# Substitutions in a nanobody against malonate decarboxylase subunit gamma

The starting design is a nanobody that sits against a helical surface of its target, biotin-independent malonate decarboxylase subunit gamma.

Target sequence: MSLPLRSLLDALFPRGHDVAVEDSVLTGTASTDDGEVTVIGTADKLEVGVDHALALAETVLASTAAHPHRPIVMLVDTAGQRLARRDELLGINGCFAHLAQTLDLARRRGARLVTLGYGESVSGGCG

Starting design: DVQLQASGGGSVQAGGSLRLSCVASQNVSDFYYVGWYRQVPGSQRERVALIFLGEIHYAGSVEGRFTISRDNAKNSIYLQMNNLKPEDSAVYYCRAFLTQVYWGQGTQVTVSS

Folding the sequences together gives this model.
Amino acid sequence: MSLPLRSLLDALFPRGHDVAVEDSVLTGTASTDDGEVTVIGTADKLEVGVDHALALAETVLASTAAHPHRPIVMLVDTAGQRLARRDELLGINGCFAHLAQTLDLARRRGARLVTLGYGESVSGGCG
Amino acid sequence: DVQLQASGGGSVQAGGSLRLSCVASQNVSDFYYVGWYRQVPGSQRERVALIFLGEIHYAGSVEGRFTISRDNAKNSIYLQMNNLKPEDSAVYYCRAFLTQVYWGQGTQVTVSS
């Protein structure tokens, strides 16, 4: 895990976090004043492929099944992504489209969704 | 608890065909995704074919030769493998997701020159 990403997680979740990075995909949980949250995201300027989208979707679906109302925080590495026109943060490519459908299903089942961009700029790339 | 039982492997000459089957212990329509993976010794499992949110994805090396399908009446997922090549030799596993990932036991495919 890169130093900027570790520092970001420590700053976002000062009560503690258990977030793993595997193949530039972030999955895990964190503690907040209002309880536990599920954390997903991307790192290392990842261009999201099918297998990455699957890992993210699996985490969302497992969180929804076990904890239907637990918030899901998605951290998106915007440093390596070119955003074309009016693309949603989760719709940068076709693999993100599948993830967006999964997140919409979670939201309809009661999950609260928060998406945060990070990298060289924390703004601009977030939908 | 979900169980997946893969079968249909075997030995075949190059250019031949095989059909793999994976029988689930519940309706396959309940899974968020289903797919086939394969593994040669010393390598990681690789995705071969996947039905994810109603769309089908194939590995580039098998596209046009392999077809994934499902039969909800039989709680089954299939992989039709045509024009088989020696490099398709591997142990094939079915994979599905409901609340967690479930794997079938492997079925060996061996393609001779």

Numbering is sequential along each chain, not by an antibody scheme, and residues belong to the binder unless marked as the target's. All structures, and all verdicts on whether a change strengthens, weakens or maintains binding, come from computation rather than measurement.

In CDR1, Tyr32 rests on target Leu61 and hydrogen-bonds to target Arg109, while Tyr33 covers target Leu54 and Glu58. CDR2 spans target Leu54, Ala57, His98 and Gln101. In CDR3, Arg95 forms a salt bridge with target Glu58, Phe97 meets target Glu58 and Leu61, and Thr99 touches target Ala65. Framework Arg47 pairs with target Asp51.

Each trial is compared with the baseline, the best design so far.

## Trial 1

Problem: What do Y33E and L50E do to the starting design?

Solution: Predicted binding is much weaker. Tyr33 and Leu50 both cover target Leu54, and Tyr33 hydrogen-bonds to target Glu58. The variant cannot be placed reliably, but carboxylates probably suit neither that hydrophobic leucine nor its acidic neighbour.

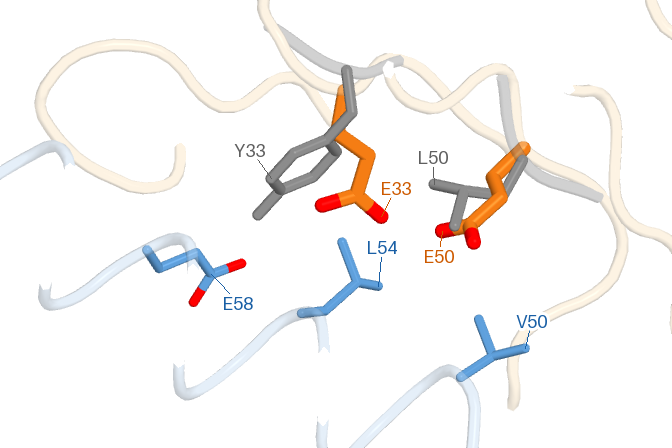
Y33E and L50E are overlaid on the baseline pose near target Val50, Leu54 and Glu58, with old side chains gray, new ones orange and target residues blue. Dashes in these pictures mark polar contacts in a single prediction; the discussion ignores those that don't recur across predictions.

## Trial 2

Problem: How do Y32W and H57D fare?

Solution: They are predicted to be neutral and are not kept. Trp32 lies against target Leu61, Leu105 and Arg109, without tyrosine's hydrogen bond. Asp57 touches target Val50, whereas His57 bonds to target His98. Added packing may offset the lost bonds.

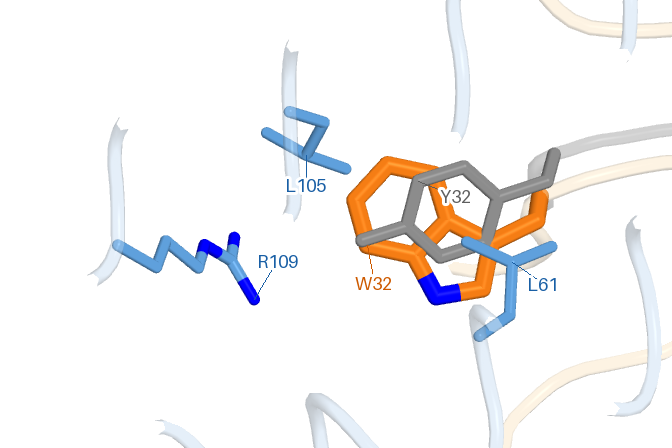
Y32W is shown with target Leu61, Leu105 and Arg109.

## Trial 3

Problem: Are L53Y and F97Y expected to help or hurt?

Solution: They are expected to hurt. Leu53 contacts target Gln101, and Phe97 lies on target Glu58 and Leu61. With no dependable model of the variant, the contacts cannot say which tyrosine is responsible.

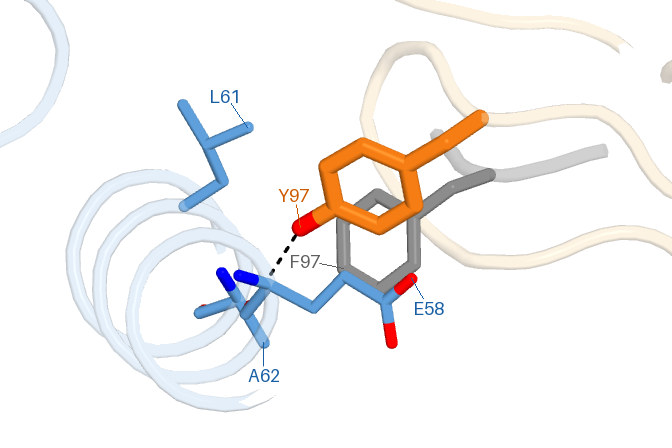
F97Y is shown with target Glu58, Leu61 and Ala62.

## Trial 4

Problem: What follows from Y33R with L53T?

Solution: A large predicted loss follows. Arginine might pair with target Glu58, but it replaces the ring covering target Leu54, and threonine offers less reach toward target Gln101. Lost packing is a plausible cause, though the new pose is uncertain.

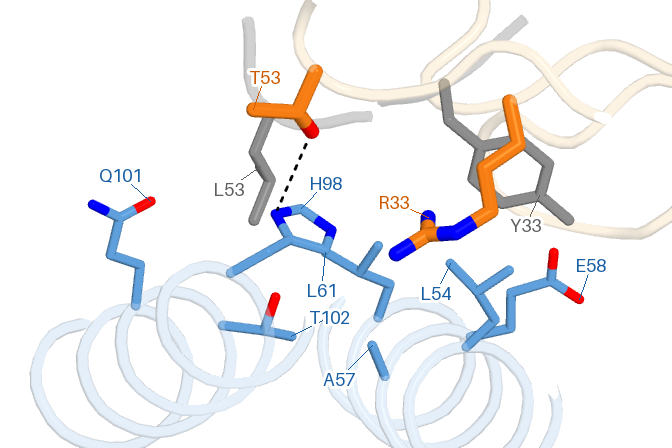
Y33R and L53T appear with target Leu54, Glu58, His98 and Gln101.

## Trial 5

Problem: Where do Y32G and F97L leave the design?

Solution: It comes out behind in the prediction. Leu97 keeps phenylalanine's partners, target Glu58 and Leu61, but Gly32 only grazes that leucine and loses the bond to target Arg109. A new contact between Leu53 and target Thr102 apparently cannot make up for two missing rings.

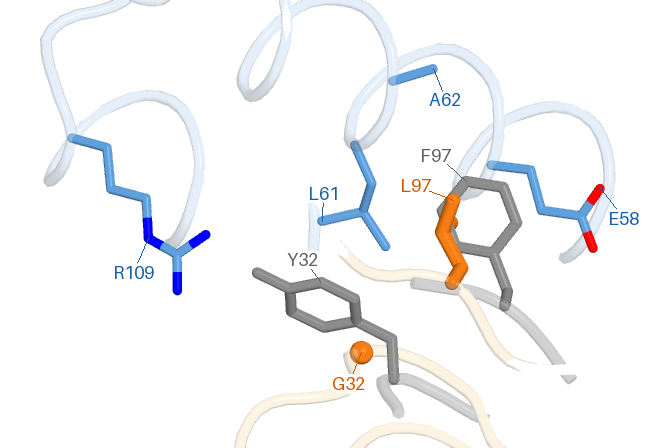
Y32G and F97L appear with target Glu58, Leu61 and Arg109.

## Trial 6

Problem: What is the effect of L50Q and F52V?

Solution: Predicted binding is weaker. Leu50 covers target Leu54, and Phe52 fits against target Ala57 and His98. The new contacts are unresolved, but a polar glutamine and a smaller valine probably thin this hydrophobic patch.

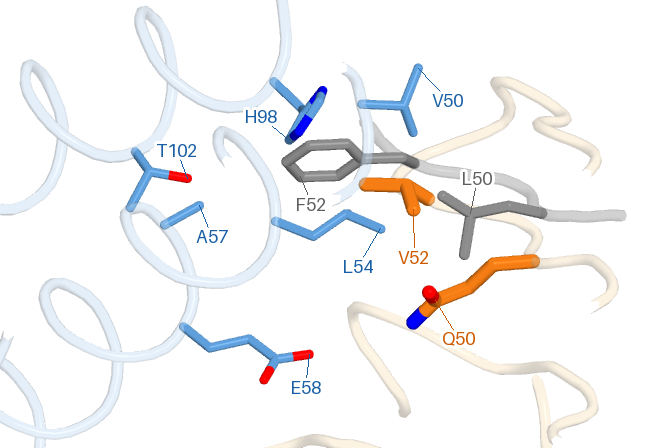
L50Q and F52V are shown with target Leu54, Ala57 and His98.

## Trial 7

Problem: How does Y32I with V101Y compare with the baseline?

Solution: It falls far behind in the prediction, with no trustworthy pose. Isoleucine cannot reproduce Tyr32's bond to target Arg109. Val101 only brushes target Glu58, and a bulky tyrosine might crowd that edge.

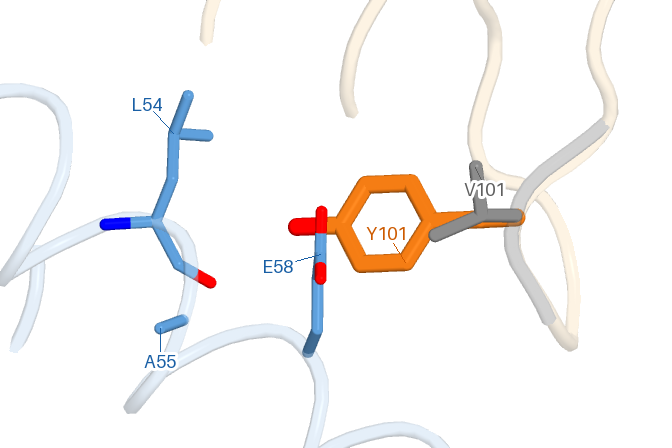
V101Y is overlaid on the baseline pose near target Leu54, Ala55 and Glu58.

## Trial 8

Problem: What do V28I and S29D do?

Solution: Predicted binding is essentially unchanged, and the baseline stays. Neither CDR1 position makes lasting contact with the target before or after, which probably explains why added bulk and charge are tolerated.

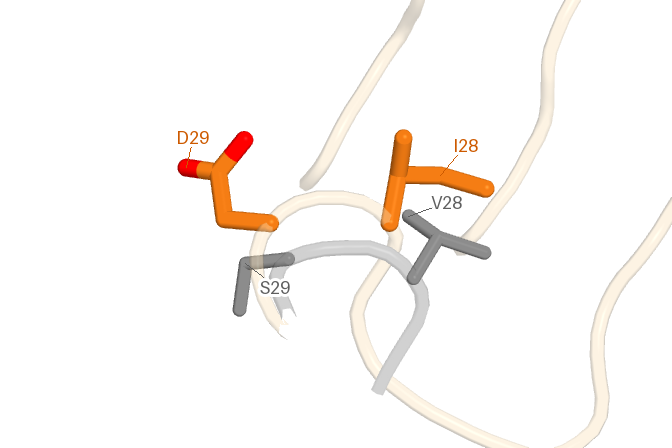
V28I and S29D are shown with no target residue close enough to draw.

## Trial 9

Problem: How do E55M and F97D fare?

Solution: They are predicted to be strongly deleterious. Glu55 leans on target His98, and Phe97 on target Glu58 and Leu61. The variant's placement is unclear, but Asp97 would remove nonpolar surface and bring like charges together.

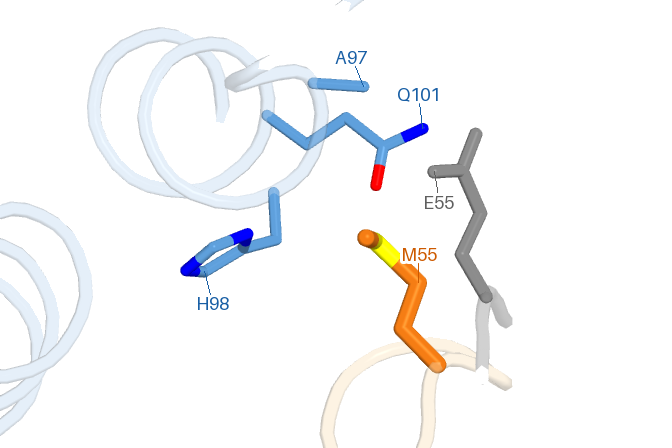
E55M is shown with target Ala97, His98 and Gln101.

## Trial 10

Problem: What happens when L53Y is paired with E55D?

Solution: Predicted binding is stronger, and both substitutions enter the baseline. Where leucine touches only target Gln101, Tyr53 also lies against target His98 and hydrogen-bonds to target Thr102. The shorter Asp55 keeps its contact with target His98, and Arg47 gains packing against target Asp51.

A ring tipped with a hydroxyl seems suited to this polar patch, though neither substitution is tested alone. The result also suggests that the loss in trial 3 owes more to F97Y, or to that pairing.

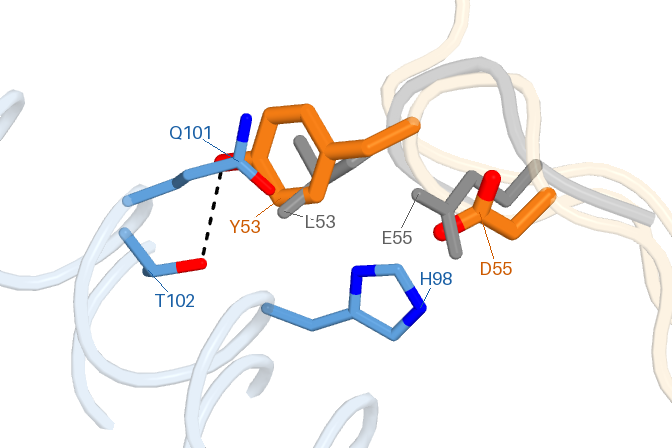
L53Y and E55D appear with target His98, Gln101 and Thr102.

## Trial 11

Problem: What do Y33V and T99V do to the new baseline?

Solution: They bring a large predicted loss. Val33 cannot make tyrosine's bond to target Glu58, and Val99 removes a hydroxyl from the residue touching target Ala65. No reliable structure emerges, and the cause could be either substitution or their combination.

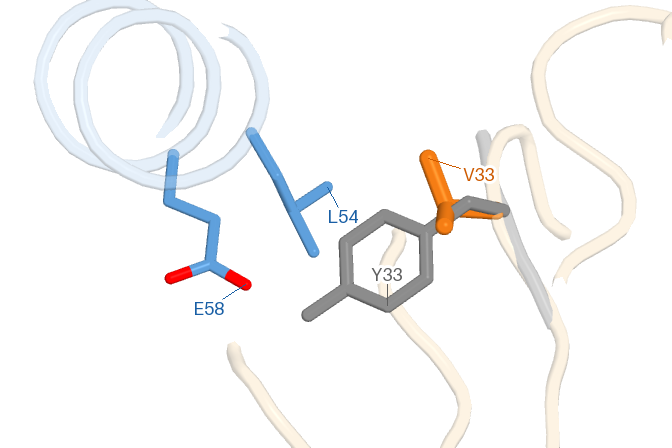
Y33V is overlaid on the baseline pose near target Leu54 and Glu58.

## Trial 12

Problem: Are F52L and F97W expected to help or hurt?

Solution: They are expected to hurt badly. Phe52 now rests on target Leu54 and His98, and Phe97 on target Glu58 and Leu61. Leucine may underfill one site and tryptophan overfill the other, although their placement is uncertain.

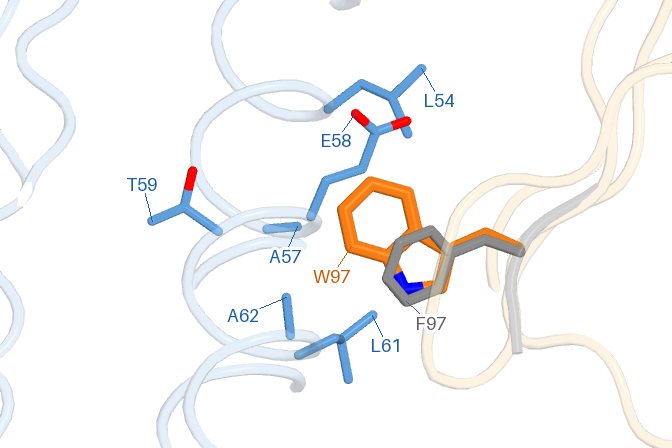
F97W is overlaid on the baseline pose near target Glu58, Leu61 and Ala62.

## Trial 13

Problem: What follows from Y33G with the reversion Y53L?

Solution: Predicted binding is far weaker, and the pose is unresolved. Glycine leaves no side chain to cover target Leu54, and leucine cannot hydrogen-bond to target Thr102, so both patches probably suffer.

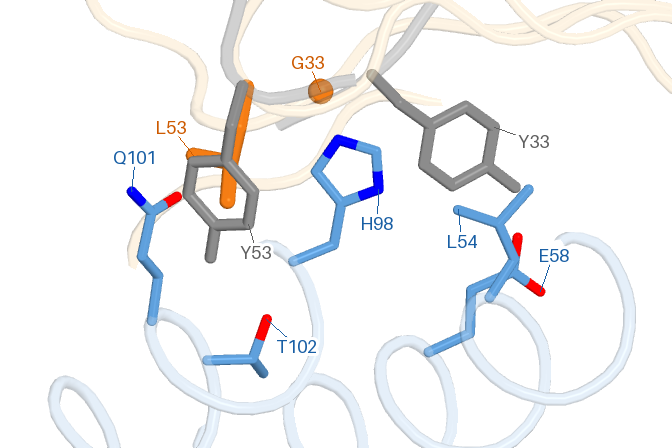
Y33G and Y53L appear with target Leu54, Glu58, His98 and Thr102.

## Trial 14

Problem: Where do Y32T and R95Y leave the design?

Solution: It comes out far behind in the prediction. Tyr32 spans target Leu61, Leu105 and Arg109, while Arg95 pairs with target Glu58. The new contacts are unknown, but an uncharged tyrosine cannot keep that salt bridge, a likely cost.

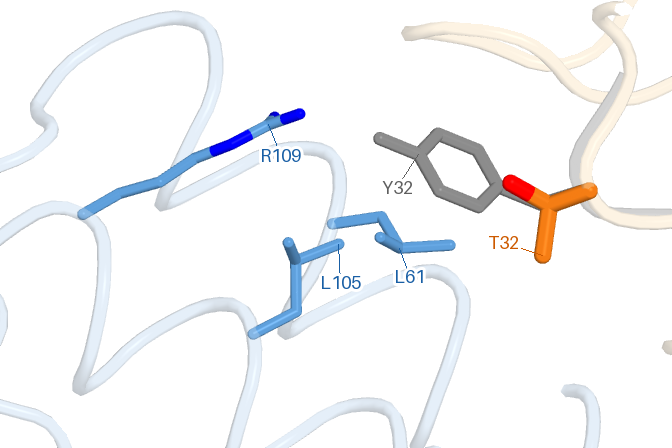
Y32T is overlaid on the baseline pose near target Leu61, Leu105 and Arg109.

## Trial 15

Problem: What is the effect of D55S and R95W?

Solution: The predicted loss is large, with no convincing pose. Asp55 touches target His98, and Arg95 balances the charge of target Glu58. A second loss on replacing this arginine points to the salt bridge, without isolating it.

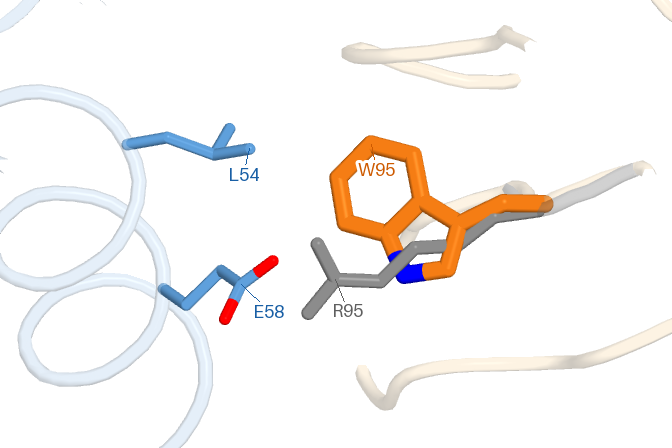
R95W is overlaid on the baseline pose near target Leu54 and Glu58.

## Trial 16

Problem: How do Y32D and D55E fare?

Solution: They come out about level in the prediction and are not kept. Asp32 retains target Leu61 but loses target Leu105 and Arg109. Glu55 gains a hydrogen bond to target His98 as His57 loses its own. Tyr33 gives up its bond to target Glu58 and picks up target Leu61. These shifts may cancel, and the lost bonds appear dispensable here.

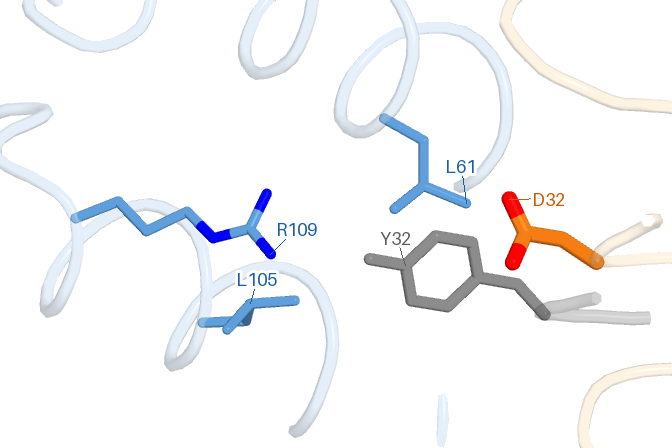
Y32D is shown with target Leu61, Leu105 and Arg109.

## Trial 17

Problem: What do L50R and Y53N do?

Solution: The pair is predicted to be highly deleterious. Although the variant cannot be positioned with confidence, arginine would put a charge where Leu50 meets target Leu54. Asparagine is probably too short to match Tyr53 across target His98, Gln101 and Thr102.

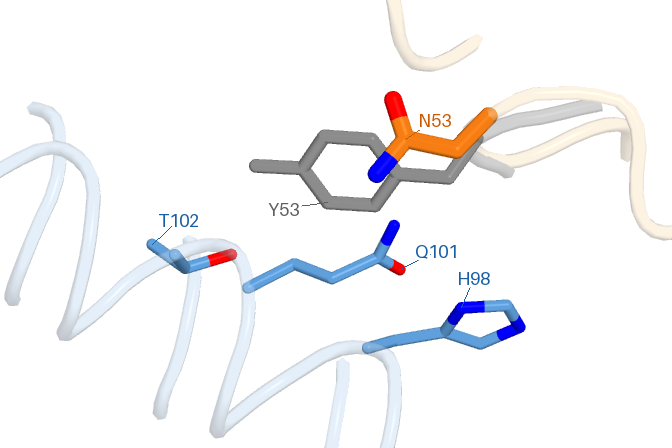
Y53N is overlaid on the baseline pose near target His98, Gln101 and Thr102.

## Trial 18

Problem: What happens with H57S and F97R?

Solution: Predicted binding is much weaker, and the new geometry is uncertain. His57 touches target Val50 and bonds to target His98, which serine may not reach. Arginine could attract target Glu58, but probably replaces Phe97 poorly against target Leu61.

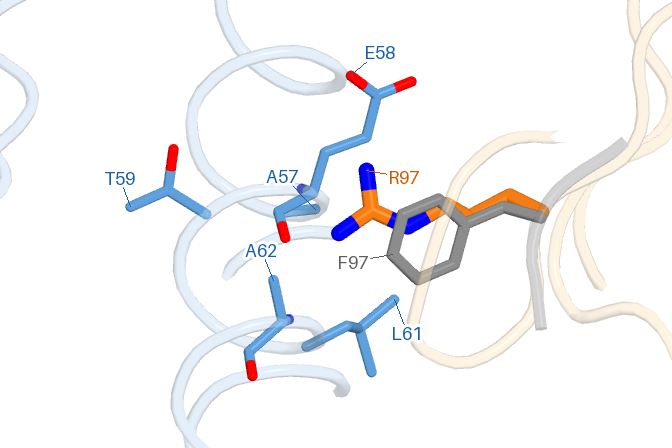
F97R is overlaid on the baseline pose near target Glu58, Leu61 and Ala62.

## Trial 19

Problem: How does V28I with Y33V compare with the baseline?

Solution: It comes out ahead in the prediction, and both substitutions are kept. Val33 still covers target Leu54 but gives up tyrosine's packing and hydrogen bond with target Glu58. Phe52 gains contact with target Ala53, while position 28 remains without a steady partner.

A compact hydrophobic residue at 33 may let neighbouring side chains settle closer. Because Y33V also features in the large loss of trial 11, its partner seems to matter: T99V may hurt, or V28I may help indirectly. The contacts do not decide between these readings.

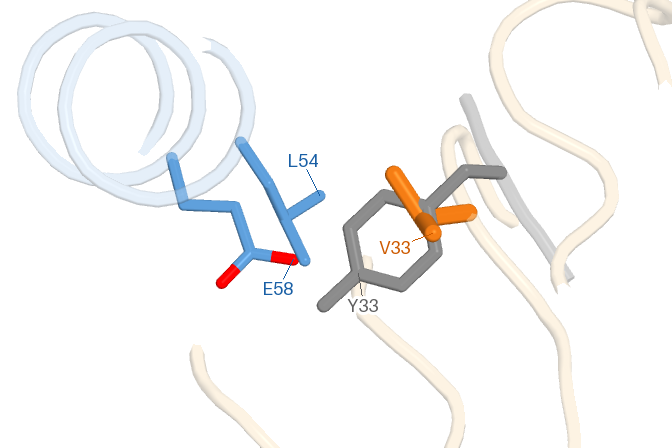
Y33V is shown with target Leu54 and Glu58.

## What this target wants from a binder

The best design overall is that of trial 19, carrying V28I, Y33V, L53Y and E55D. Its predicted binding is far stronger than the starting design's, and its interface is modelled with moderate confidence.

Final design: DVQLQASGGGSVQAGGSLRLSCVASQNISDFYVVGWYRQVPGSQRERVALIFYGDIHYAGSVEGRFTISRDNAKNSIYLQMNNLKPEDSAVYYCRAFLTQVYWGQGTQVTVSS

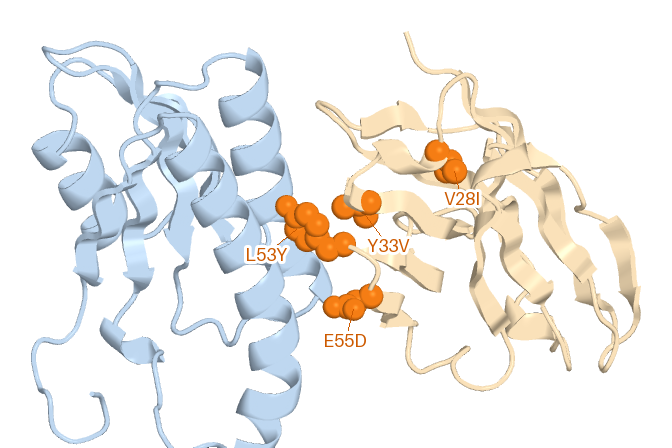
The final complex shows the target in pale blue and the binder in pale orange, with the side chains from V28I, Y33V, L53Y and E55D as orange spheres.

The predictions favor a hydrophobic centre, with Val33, Leu50 and Phe52 around target Leu54, and Phe97 and Tyr32 on target Leu61. They retain positive partners for the nearby acids: Arg47 for target Asp51 and Arg95 for target Glu58. At target His98, Gln101 and Thr102, they favor a hydrogen-bonding aromatic, Tyr53, supported by His57 and an acidic residue at 55. Position 32 appears more flexible, since tryptophan and aspartate each occur in variants predicted to be neutral.

The predictions disfavor variants with a charge or glycine at 33, a polar residue at 50, a smaller side chain at 52, an aromatic at 95, or any tested replacement of Phe97. Every trial changes two residues, so these preferences are inferred from pairs, and a substitution that falls behind with one partner can come out ahead with another.